# Substitutions in an antibody Fv against a DUF2188 protein

The target was a DUF2188 domain-containing protein from Lactobacillaceae, possibly just one domain of it.

Target sequence: MADQHVVPDGKGGWNVKGAGNSRATANFDNKKEAEKVARKIADNQHSELVVHNRDGKISRKDSHGHDPHPPEG

The site centred on a charge-rich helix, target K31 to K40, together with the preceding strand and loop and a few nearby residues.

The binder was an antibody Fv, numbered here sequentially along each chain: VH: EVQLEQSGAELMKPGASVKISCKATGYDLFGGAVEWIKQRPGHSLEWIGEIIPLFNLEYYNEKVKGKVTFTADASSNTAYMQLSSLTSEDSAVYYCARWHNQPKYWGQGTTLTVSS VL: DIELTQSPATLSVTPGDSVSLSCRASQSVENYLHWYQQKSHESPRLLIKYATTLQSGIPSRFSGSGSGTDFTLSINSVETEDFGVYFCQQDNDSLTTFGGGTKLDIK

Backbone model:
């Protein structure tokens, strides 16, 4: 199963892509919206989420989305 | 070009429910997130949550747990927020908002007044 | 929740003055910090996105700076149309939060 990447789309927005795929699964203007969708896909597939900076470098990698410490509030 | 048009002002009694609509024109609502924001008079903006309809994702501020439900309808290109068990604390202006082609668009706001 | 603290609460200035508005986050939000202007009885209007990027159509007298926890909105030579309330917003977390606002009043 492919890790899910949030990468710049070259137009000021963000693509959600599976690793190795040439076509984006989704596109968002807001990065956090793209991350939320990519995280859901990665969680469903038990793969990792890989988030990139605007310059294309990786800024963060997350495993699947079980959180043993629920949000505080 | 792009517009978010909200339903009109509501005057409600405590304990009732209300459904506020946010209709998008100029683009497909389902392709992104629709955010909902509350502003009580004299207070700051408070994020209620969002719906990303195409992916069946809903995110709620914990403060509104059990009070708010988001839905969306593809055929009318409209998002909805339902508030239940209304109290005076729910009296506010409610906005929908979303990012599209770089700017963030806001609805005109829906004023909800809850009074006994 | 990530708390955003804006200061000052109110700033009274004369048109032509230059001002800086502060927003401080309780923990790092990287550059996921946005600035809005809200005039009386209007919806908020995006000014600056991602801490420093001026939104298209916003006058160049507005600028943003900072990253992490400390952010500044600057208005060079305030005009009468700039009076209103300014909010910062972070969306680095799954929960989005807004600051308490800074009211920019005419002196």
């Amino acid at each position: 199963m492919a890790d899910q990447h949030v990468v710049p789309d070259g137009k000021g927005g963000w693509n959600v892509k599976g690793a190795g795929n040439s076509r984006a699964t989704a596109n968002f203007d807001n990065k956090k919206e793209a991350e939320k969708v990519a995280r859901k896909i990665a969680d469903n597939q038990h793969s990792e989420l890989v988030v990139h900076n605007r310059d294309g470098k990786i800024s963060r990698k997350d495993s699947h989305g079980h959180d043993p410490h629920p949000p505080e509030g | 070009e792009v517009q978010l048009e909200q339903s009109g002002a509501e005057l409600m009694k405590p304990g009732a429910s209300v459904k506020i609509s946010c209709k998008a024109t100029g683009y497909d609502l389902f392709g992104g997130a629709v955010e909902w924001i509350k502003q009580r008079p004299g207070h700051s903006l408070e994020w209620i949550g969002e719906i990303i309809p195409l992916f069946n994702l809903e995110y709620y501020n914990e403060k509104v747990k059990g009070k708010v439900t988001f839905t969306a309808d593809a055929s009318s290109n409209t998002a909805y927020m339902q508030l239940s068990s209304l109290t005076s604390e729910d009296s506010a202006v409610y906005y929908c908002a979303r990012w599209h082609n770089q700017p963030k668009y806001w609805g005109q706001g829906t004023t909800l007044t809850v009074s006994s | 929740d990530i708390e955003l603290t804006q200061s000052p609460a109110t700033l009274s200035v004369t048109p032509g003055d230059s001002v800086s508005l502060s927003c401080r986050a309780s923990q790092s939000v990287e550059n996921y910090l946005h600035w809005y202007q809200q005039k009386s009885h209007e919806s908020p209007r995006l000014l600056i996105k991602y801490a420093t990027t001026l939104q298209s159509g916003i006058p160049s007298r507005f600028s943003g700076s900072g990253s992490g926890t400390d952010f500044t909105l600057s208005i060079n030579s305030v005009e009468t149309e700039d009076f209103g309330v300014y909010f910062c917003q972070q969306d680095n977390d799954s929960l989005t939060t807004f600051g308490g606002g800074t009211k920019l009043d005419i002196k």

Nothing was measured in an assay; all structures and effects on binding were predicted by a model. The starting Fv, which could not be placed reliably on the target, served as the first parent sequence, meaning the best design so far.

## Candidate 1

Heavy-chain I52E + L57E + H100N came with light-chain N92S, all at positions without assignable contacts. The predicted change in binding was a decrease, so the parent sequence stayed. The variant could not be placed either, leaving no structural explanation.

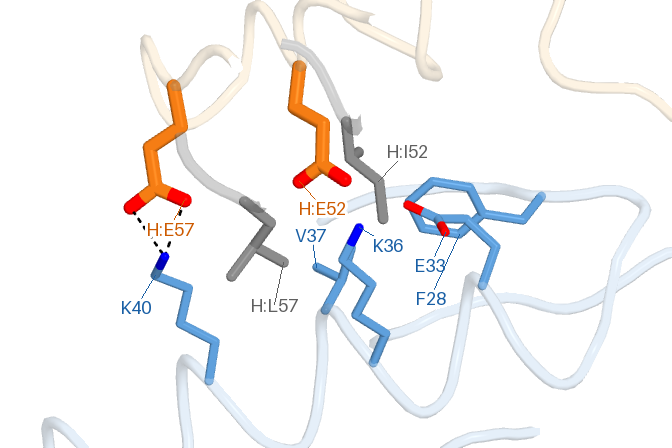
Heavy-chain I52E + L57E, with old side chains gray, new ones orange, and target F28, E33, K36, V37 and K40 blue. Here and below, any dashes link polar atoms that lie close in one sampled model; the discussion ignores those that don't recur across predictions.

## Candidate 2

Heavy-chain N56Q lengthened a CDR-H2 amide whose contacts were unknown. The variant was predicted to keep about the same affinity and was not retained. The glutamine only grazed target K40, probably too lightly to matter.

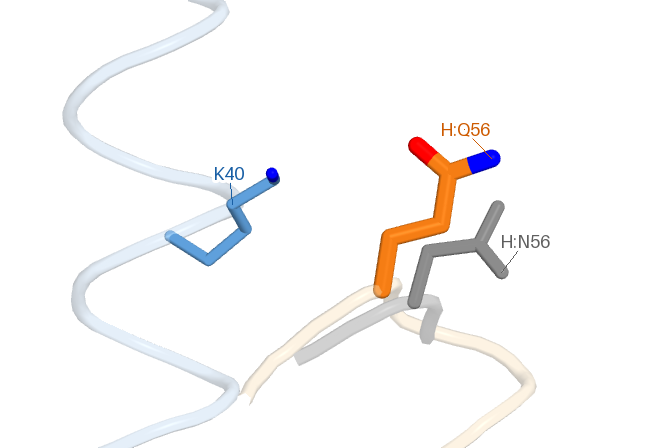
Heavy-chain N56Q beside target K40.

## Candidate 3

Heavy-chain F55Y in CDR-H2 was paired with light-chain S94D in CDR-L3; neither old residue had a defined partner. The modelled interaction gained strength, making this the parent sequence.

The Fv now had a credible pose. The tyrosine rested against target V37, while the aspartate packed against target K36, made a backbone hydrogen bond to it and formed a salt bridge with target R39. An acid plausibly suited this basic stretch of helix, though neither substitution was tested alone.

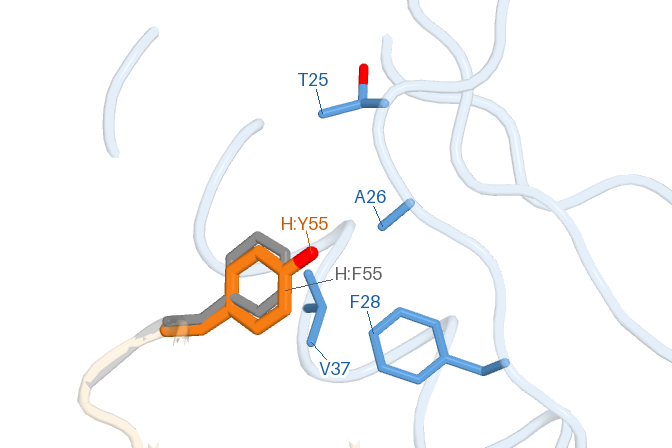
Heavy-chain F55Y with target T25, A26, F28 and V37.

## Candidate 4

Heavy-chain G32K replaced a CDR-H1 glycine that brushed target F28 and E33. The substitution helped computed binding and was carried forward.

The lysine lay against target F28 and formed a salt bridge with target D29, and a close approach between two acids, heavy-chain E35 and target E33, disappeared. Lysine's hydrocarbon stem and charged tip may have suited the adjacent ring and acid in this background.

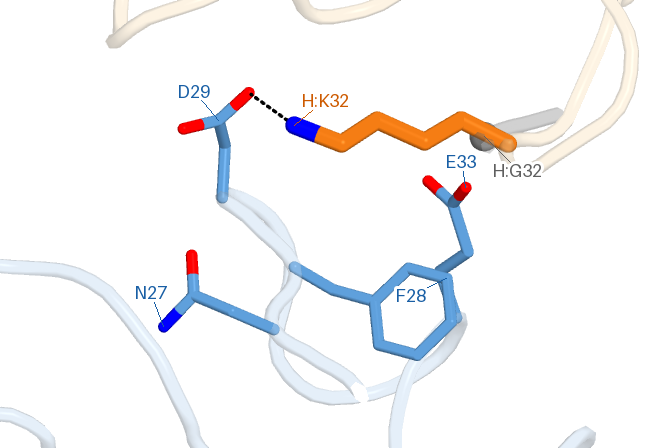
Heavy-chain G32K with target N27, F28, D29 and E33.

## Candidate 5

Light-chain Q55M + D91S changed a CDR-L2 glutamine without persistent contacts and a CDR-L3 aspartate hydrogen-bonded to target N30. Predicted binding showed essentially no change, and neither was kept. The methionine found no partner and the serine only skimmed target N30 and K32, suggesting that the hydrogen bond was dispensable or its loss offset.

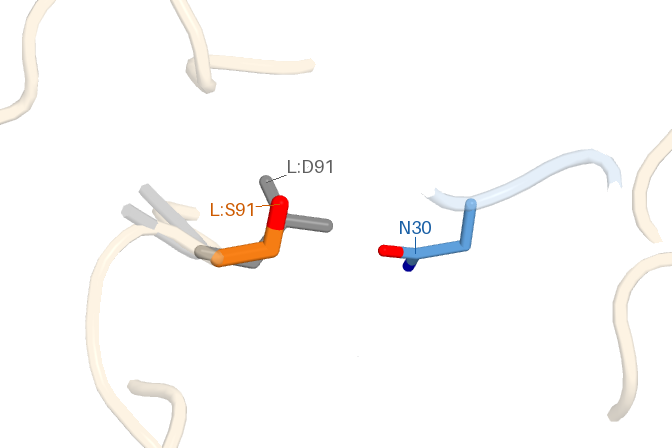
Light-chain D91S beside target N30.

## Candidate 6

Heavy-chain H100Y replaced a CDR-H3 histidine in faint contact with target D29. The variant roughly kept its predicted affinity, and the parent sequence stood. The tyrosine made a backbone hydrogen bond to target D29, apparently with little net benefit.

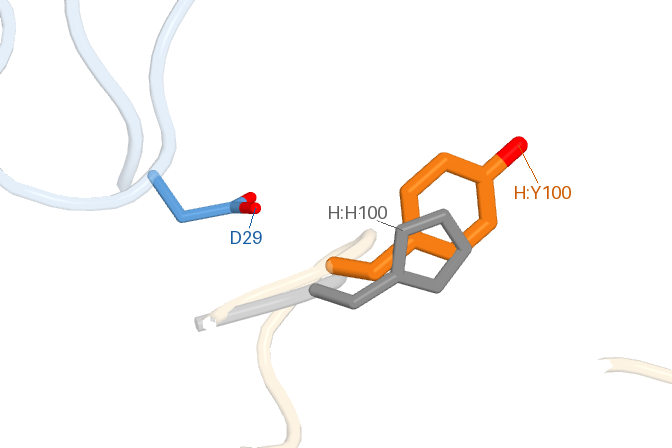
Heavy-chain H100Y beside target D29.

## Candidate 7

Heavy-chain K32G + N101S changed the lysine contacting target F28 and D29, and a CDR-H3 asparagine with a backbone hydrogen bond to that same aspartate. The modelled interaction lost strength against the parent sequence, and the pair was dropped.

Serine preserved the backbone bond, but glycine gave up the packing and salt bridge, and heavy-chain E35 again approached target E33. Given candidate 4, removing the lysine was the likelier cause.

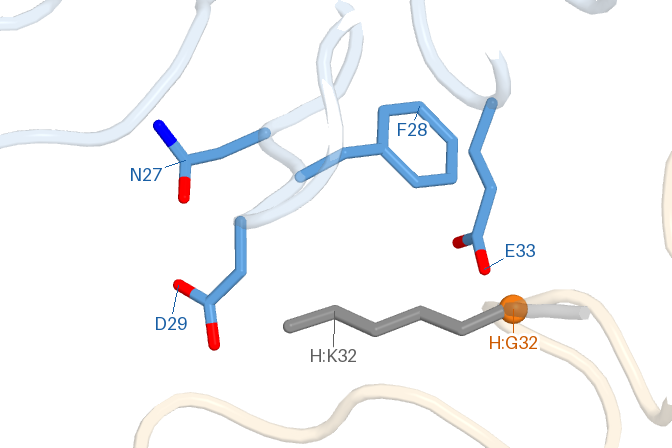
Heavy-chain K32G with target N27, F28, D29 and E33.

## Candidate 8

Heavy-chain E50T + N56W altered CDR-H2, where the glutamate packed and formed a salt bridge with target K36, and the asparagine grazed target K40. The pair hurt computed binding severely and was discarded.

No reliable pose remained. Losing the charge pair, forcing in a bulky indole, or both could have been responsible.

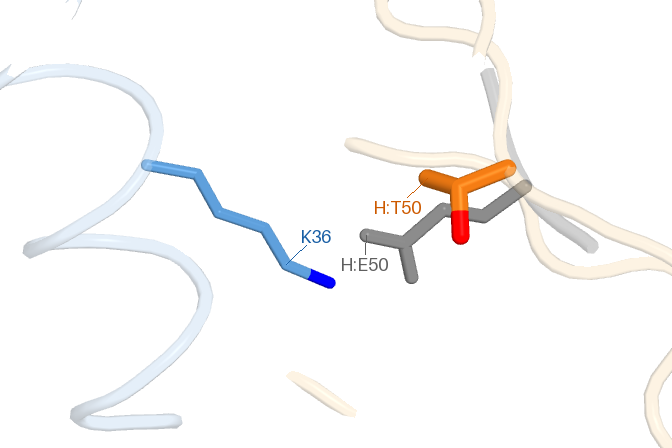
Heavy-chain E50T, laid onto the earlier design's pose, beside target K36.

## Candidate 9

Light-chain N31D put a charge on a CDR-L1 position with no lasting target contact. The predicted change in binding was an increase, and the substitution joined the parent sequence.

The aspartate formed a salt bridge with target R54, while light-chain Y50 gained packing against that arginine and a hydrogen bond to target N30. Complementing a basic loop residue probably helped.

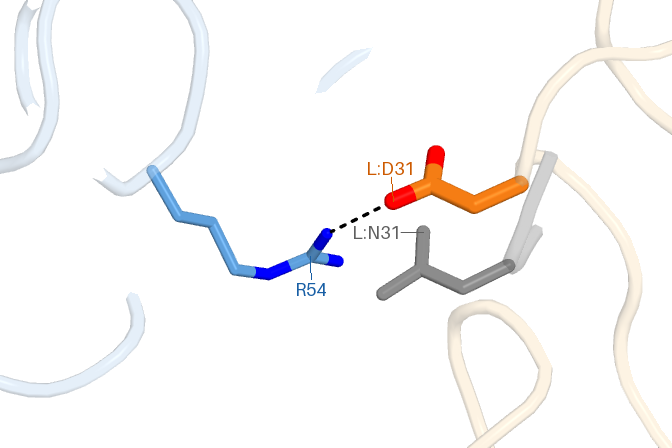
Light-chain N31D beside target R54.

## Candidate 10

Heavy-chain A33R + N101Y replaced a CDR-H1 alanine that packed and made a backbone hydrogen bond with target E33, and the asparagine bonded to target D29. The variant was predicted to lose affinity and was set aside.

Both backbone bonds survived, and the tyrosine reached target K11. The arginine hydrogen-bonded to target N30 but sat near the like charge of target K36. Heavy-chain K32 traded its salt bridge for a bond to the backbone of target N27, and light-chain Y50 lost its bond to target N30. Repulsion and displaced neighbours may have outweighed the new contacts.

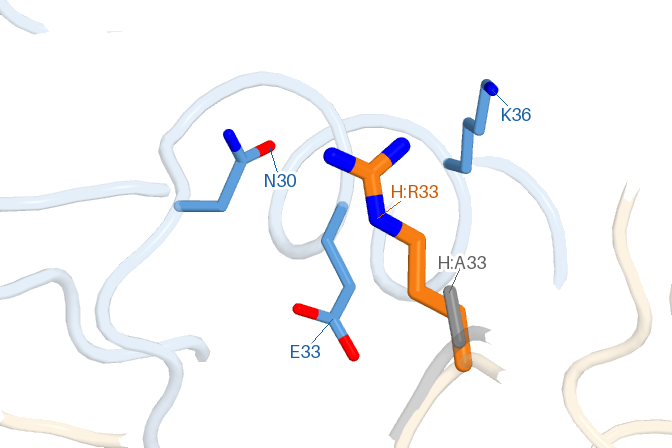
Heavy-chain A33R with target N30, E33 and K36.

## Candidate 11

Light-chain V29I + T96S changed residues in CDR-L1 and CDR-L3, neither in regular contact with the target. The modelled interaction gained strength over the parent sequence, and both were kept.

Neither new residue engaged the target. Light-chain Y32 settled against target K32 and E35 while losing a hydrogen bond to target K31, and light-chain Y50 lost its bond to target N30. The benefit was presumably indirect, perhaps through loop shape.

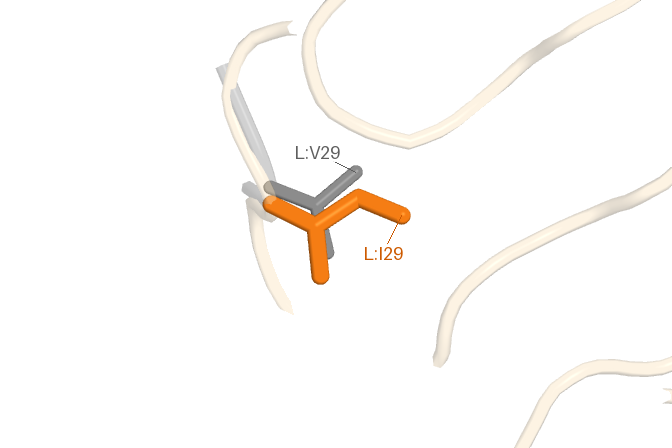
Light-chain V29I, with no target residue near enough to draw.

## Candidate 12

Heavy-chain H100Y + N101D + P103D came with light-chain N92S. In CDR-H3, the histidine brushed target D29, the asparagine made a backbone hydrogen bond to it, and the proline had no stable partner; light-chain N92 made a backbone bond to target K32. Together they helped computed binding, and all four were carried forward.

Contacts at these positions were unchanged, while heavy-chain Q102 lost a hydrogen bond to the backbone of target G12. The contacts did not explain the gain.

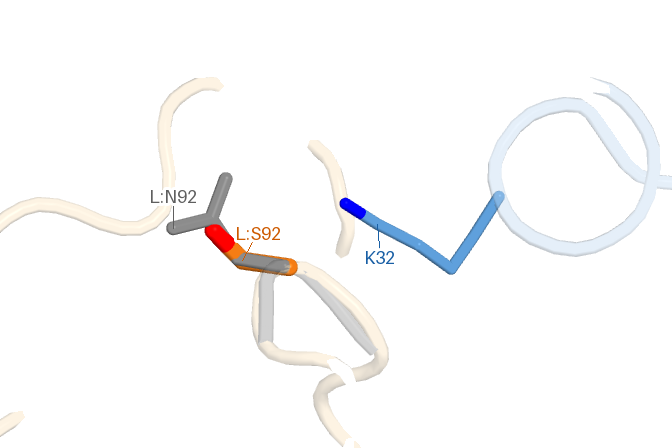
Light-chain N92S beside target K32.

## Candidate 13

Heavy-chain K32G, at the lysine contacting target F28 and D29, was combined with light-chain S92V, at the serine with a backbone bond to target K32. Predicted binding showed no appreciable change, and the parent sequence stayed.

Valine kept the backbone bond. Glycine again gave up the packing and salt bridge, but heavy-chain I52 gained packing against target K36. Either something compensated, or the lysine mattered less in this background.

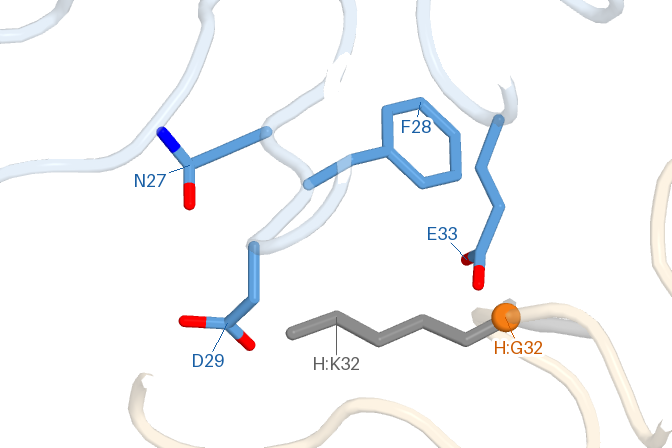
Heavy-chain K32G with target N27, F28, D29 and E33.

## Candidate 14

Heavy-chain G31D + Y100L accompanied light-chain D31N + D91H. The old heavy-chain residues grazed target F28 and D29 respectively. Light-chain D31 by now lacked a persistent contact, while light-chain D91 hydrogen-bonded to target N30 and lay against target K32. The variant suffered a large loss of predicted affinity and was rejected.

The histidine kept the packing but bonded to target K36 instead; the other three positions showed no contact changes. Heavy-chain K32 again swapped its salt bridge for the backbone of target N27, and light-chain Y32 lost a hydrogen bond to target E35. Those losses, or removing two acids near a basic surface, may have contributed, but no single substitution could be blamed.

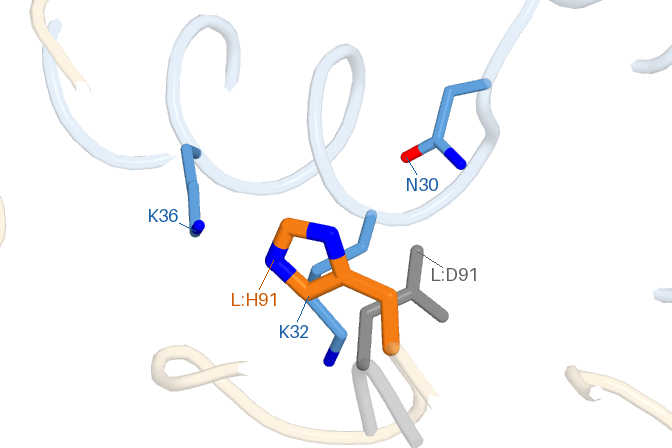
Light-chain D91H with target N30, K32 and K36.

## Candidate 15

Heavy-chain A33M + I52L changed the alanine on target E33 and a CDR-H2 isoleucine packed against target V37. The modelled interaction kept about the strength of the parent sequence, which was retained.

Methionine preserved the alanine's contacts, whereas leucine only skimmed target F28, E33 and V37. Heavy-chain N56 gained a backbone bond to target K40 as heavy-chain Y55 lost its packing against target F28, possibly an even trade.

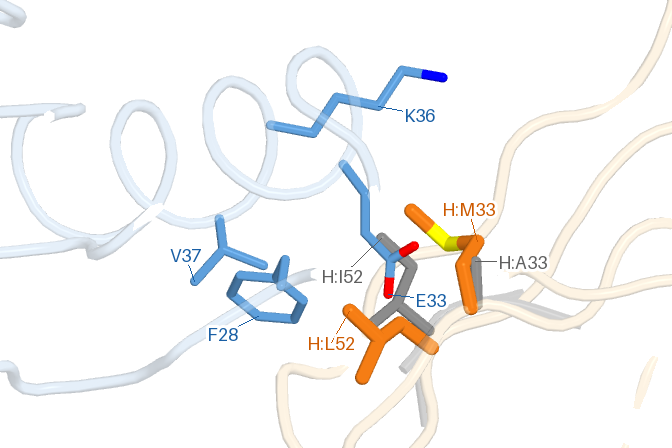
Heavy-chain A33M + I52L with target F28, E33, K36 and V37.

## The best design and what the predictions favored

Candidate 12 was best overall, with a confidently modelled interface and far better predicted binding than the start. It carried heavy-chain G32K + F55Y + H100Y + N101D + P103D and light-chain V29I + N31D + N92S + S94D + T96S.

Final sequence: VH: EVQLEQSGAELMKPGASVKISCKATGYDLFGKAVEWIKQRPGHSLEWIGEIIPLYNLEYYNEKVKGKVTFTADASSNTAYMQLSSLTSEDSAVYYCARWYDQDKYWGQGTTLTVSS VL: DIELTQSPATLSVTPGDSVSLSCRASQSIEDYLHWYQQKSHESPRLLIKYATTLQSGIPSRFSGSGSGTDFTLSINSVETEDFGVYFCQQDSDDLSTFGGGTKLDIK

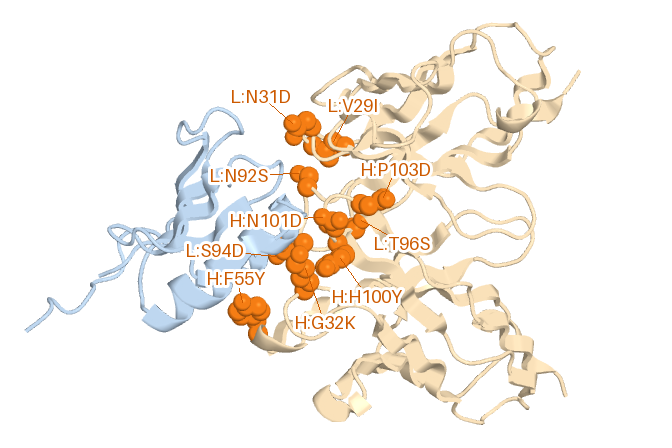
The final complex, with the target pale blue, the binder pale orange and side chains differing from the start as orange spheres.

The predictions favored acids facing the target's basic helix: heavy-chain E50 at target K36 and light-chain D94 at target R39. Light-chain D31 was also favored, although its salt bridge to target R54 did not persist. Opposite target F28 and D29, lysine was preferred at heavy-chain position 32, though not in every background.

Aromatic and aliphatic side chains supplied the modelled packing. Heavy-chain I52, Y55, L57 and Y59 together covered target F28, K36, V37 and K40, and heavy-chain W99 met target N30. Light-chain Y32 and Y50 covered the start of the helix. Backbone bonds at heavy-chain positions 33 and 101 and light-chain position 92 survived several different side chains.

The predictions disfavored combinations that placed arginine near target K36, removed heavy-chain E50 while adding bulk to CDR-H2, or stripped both light-chain D31 and D91, although none of those changes was tested alone.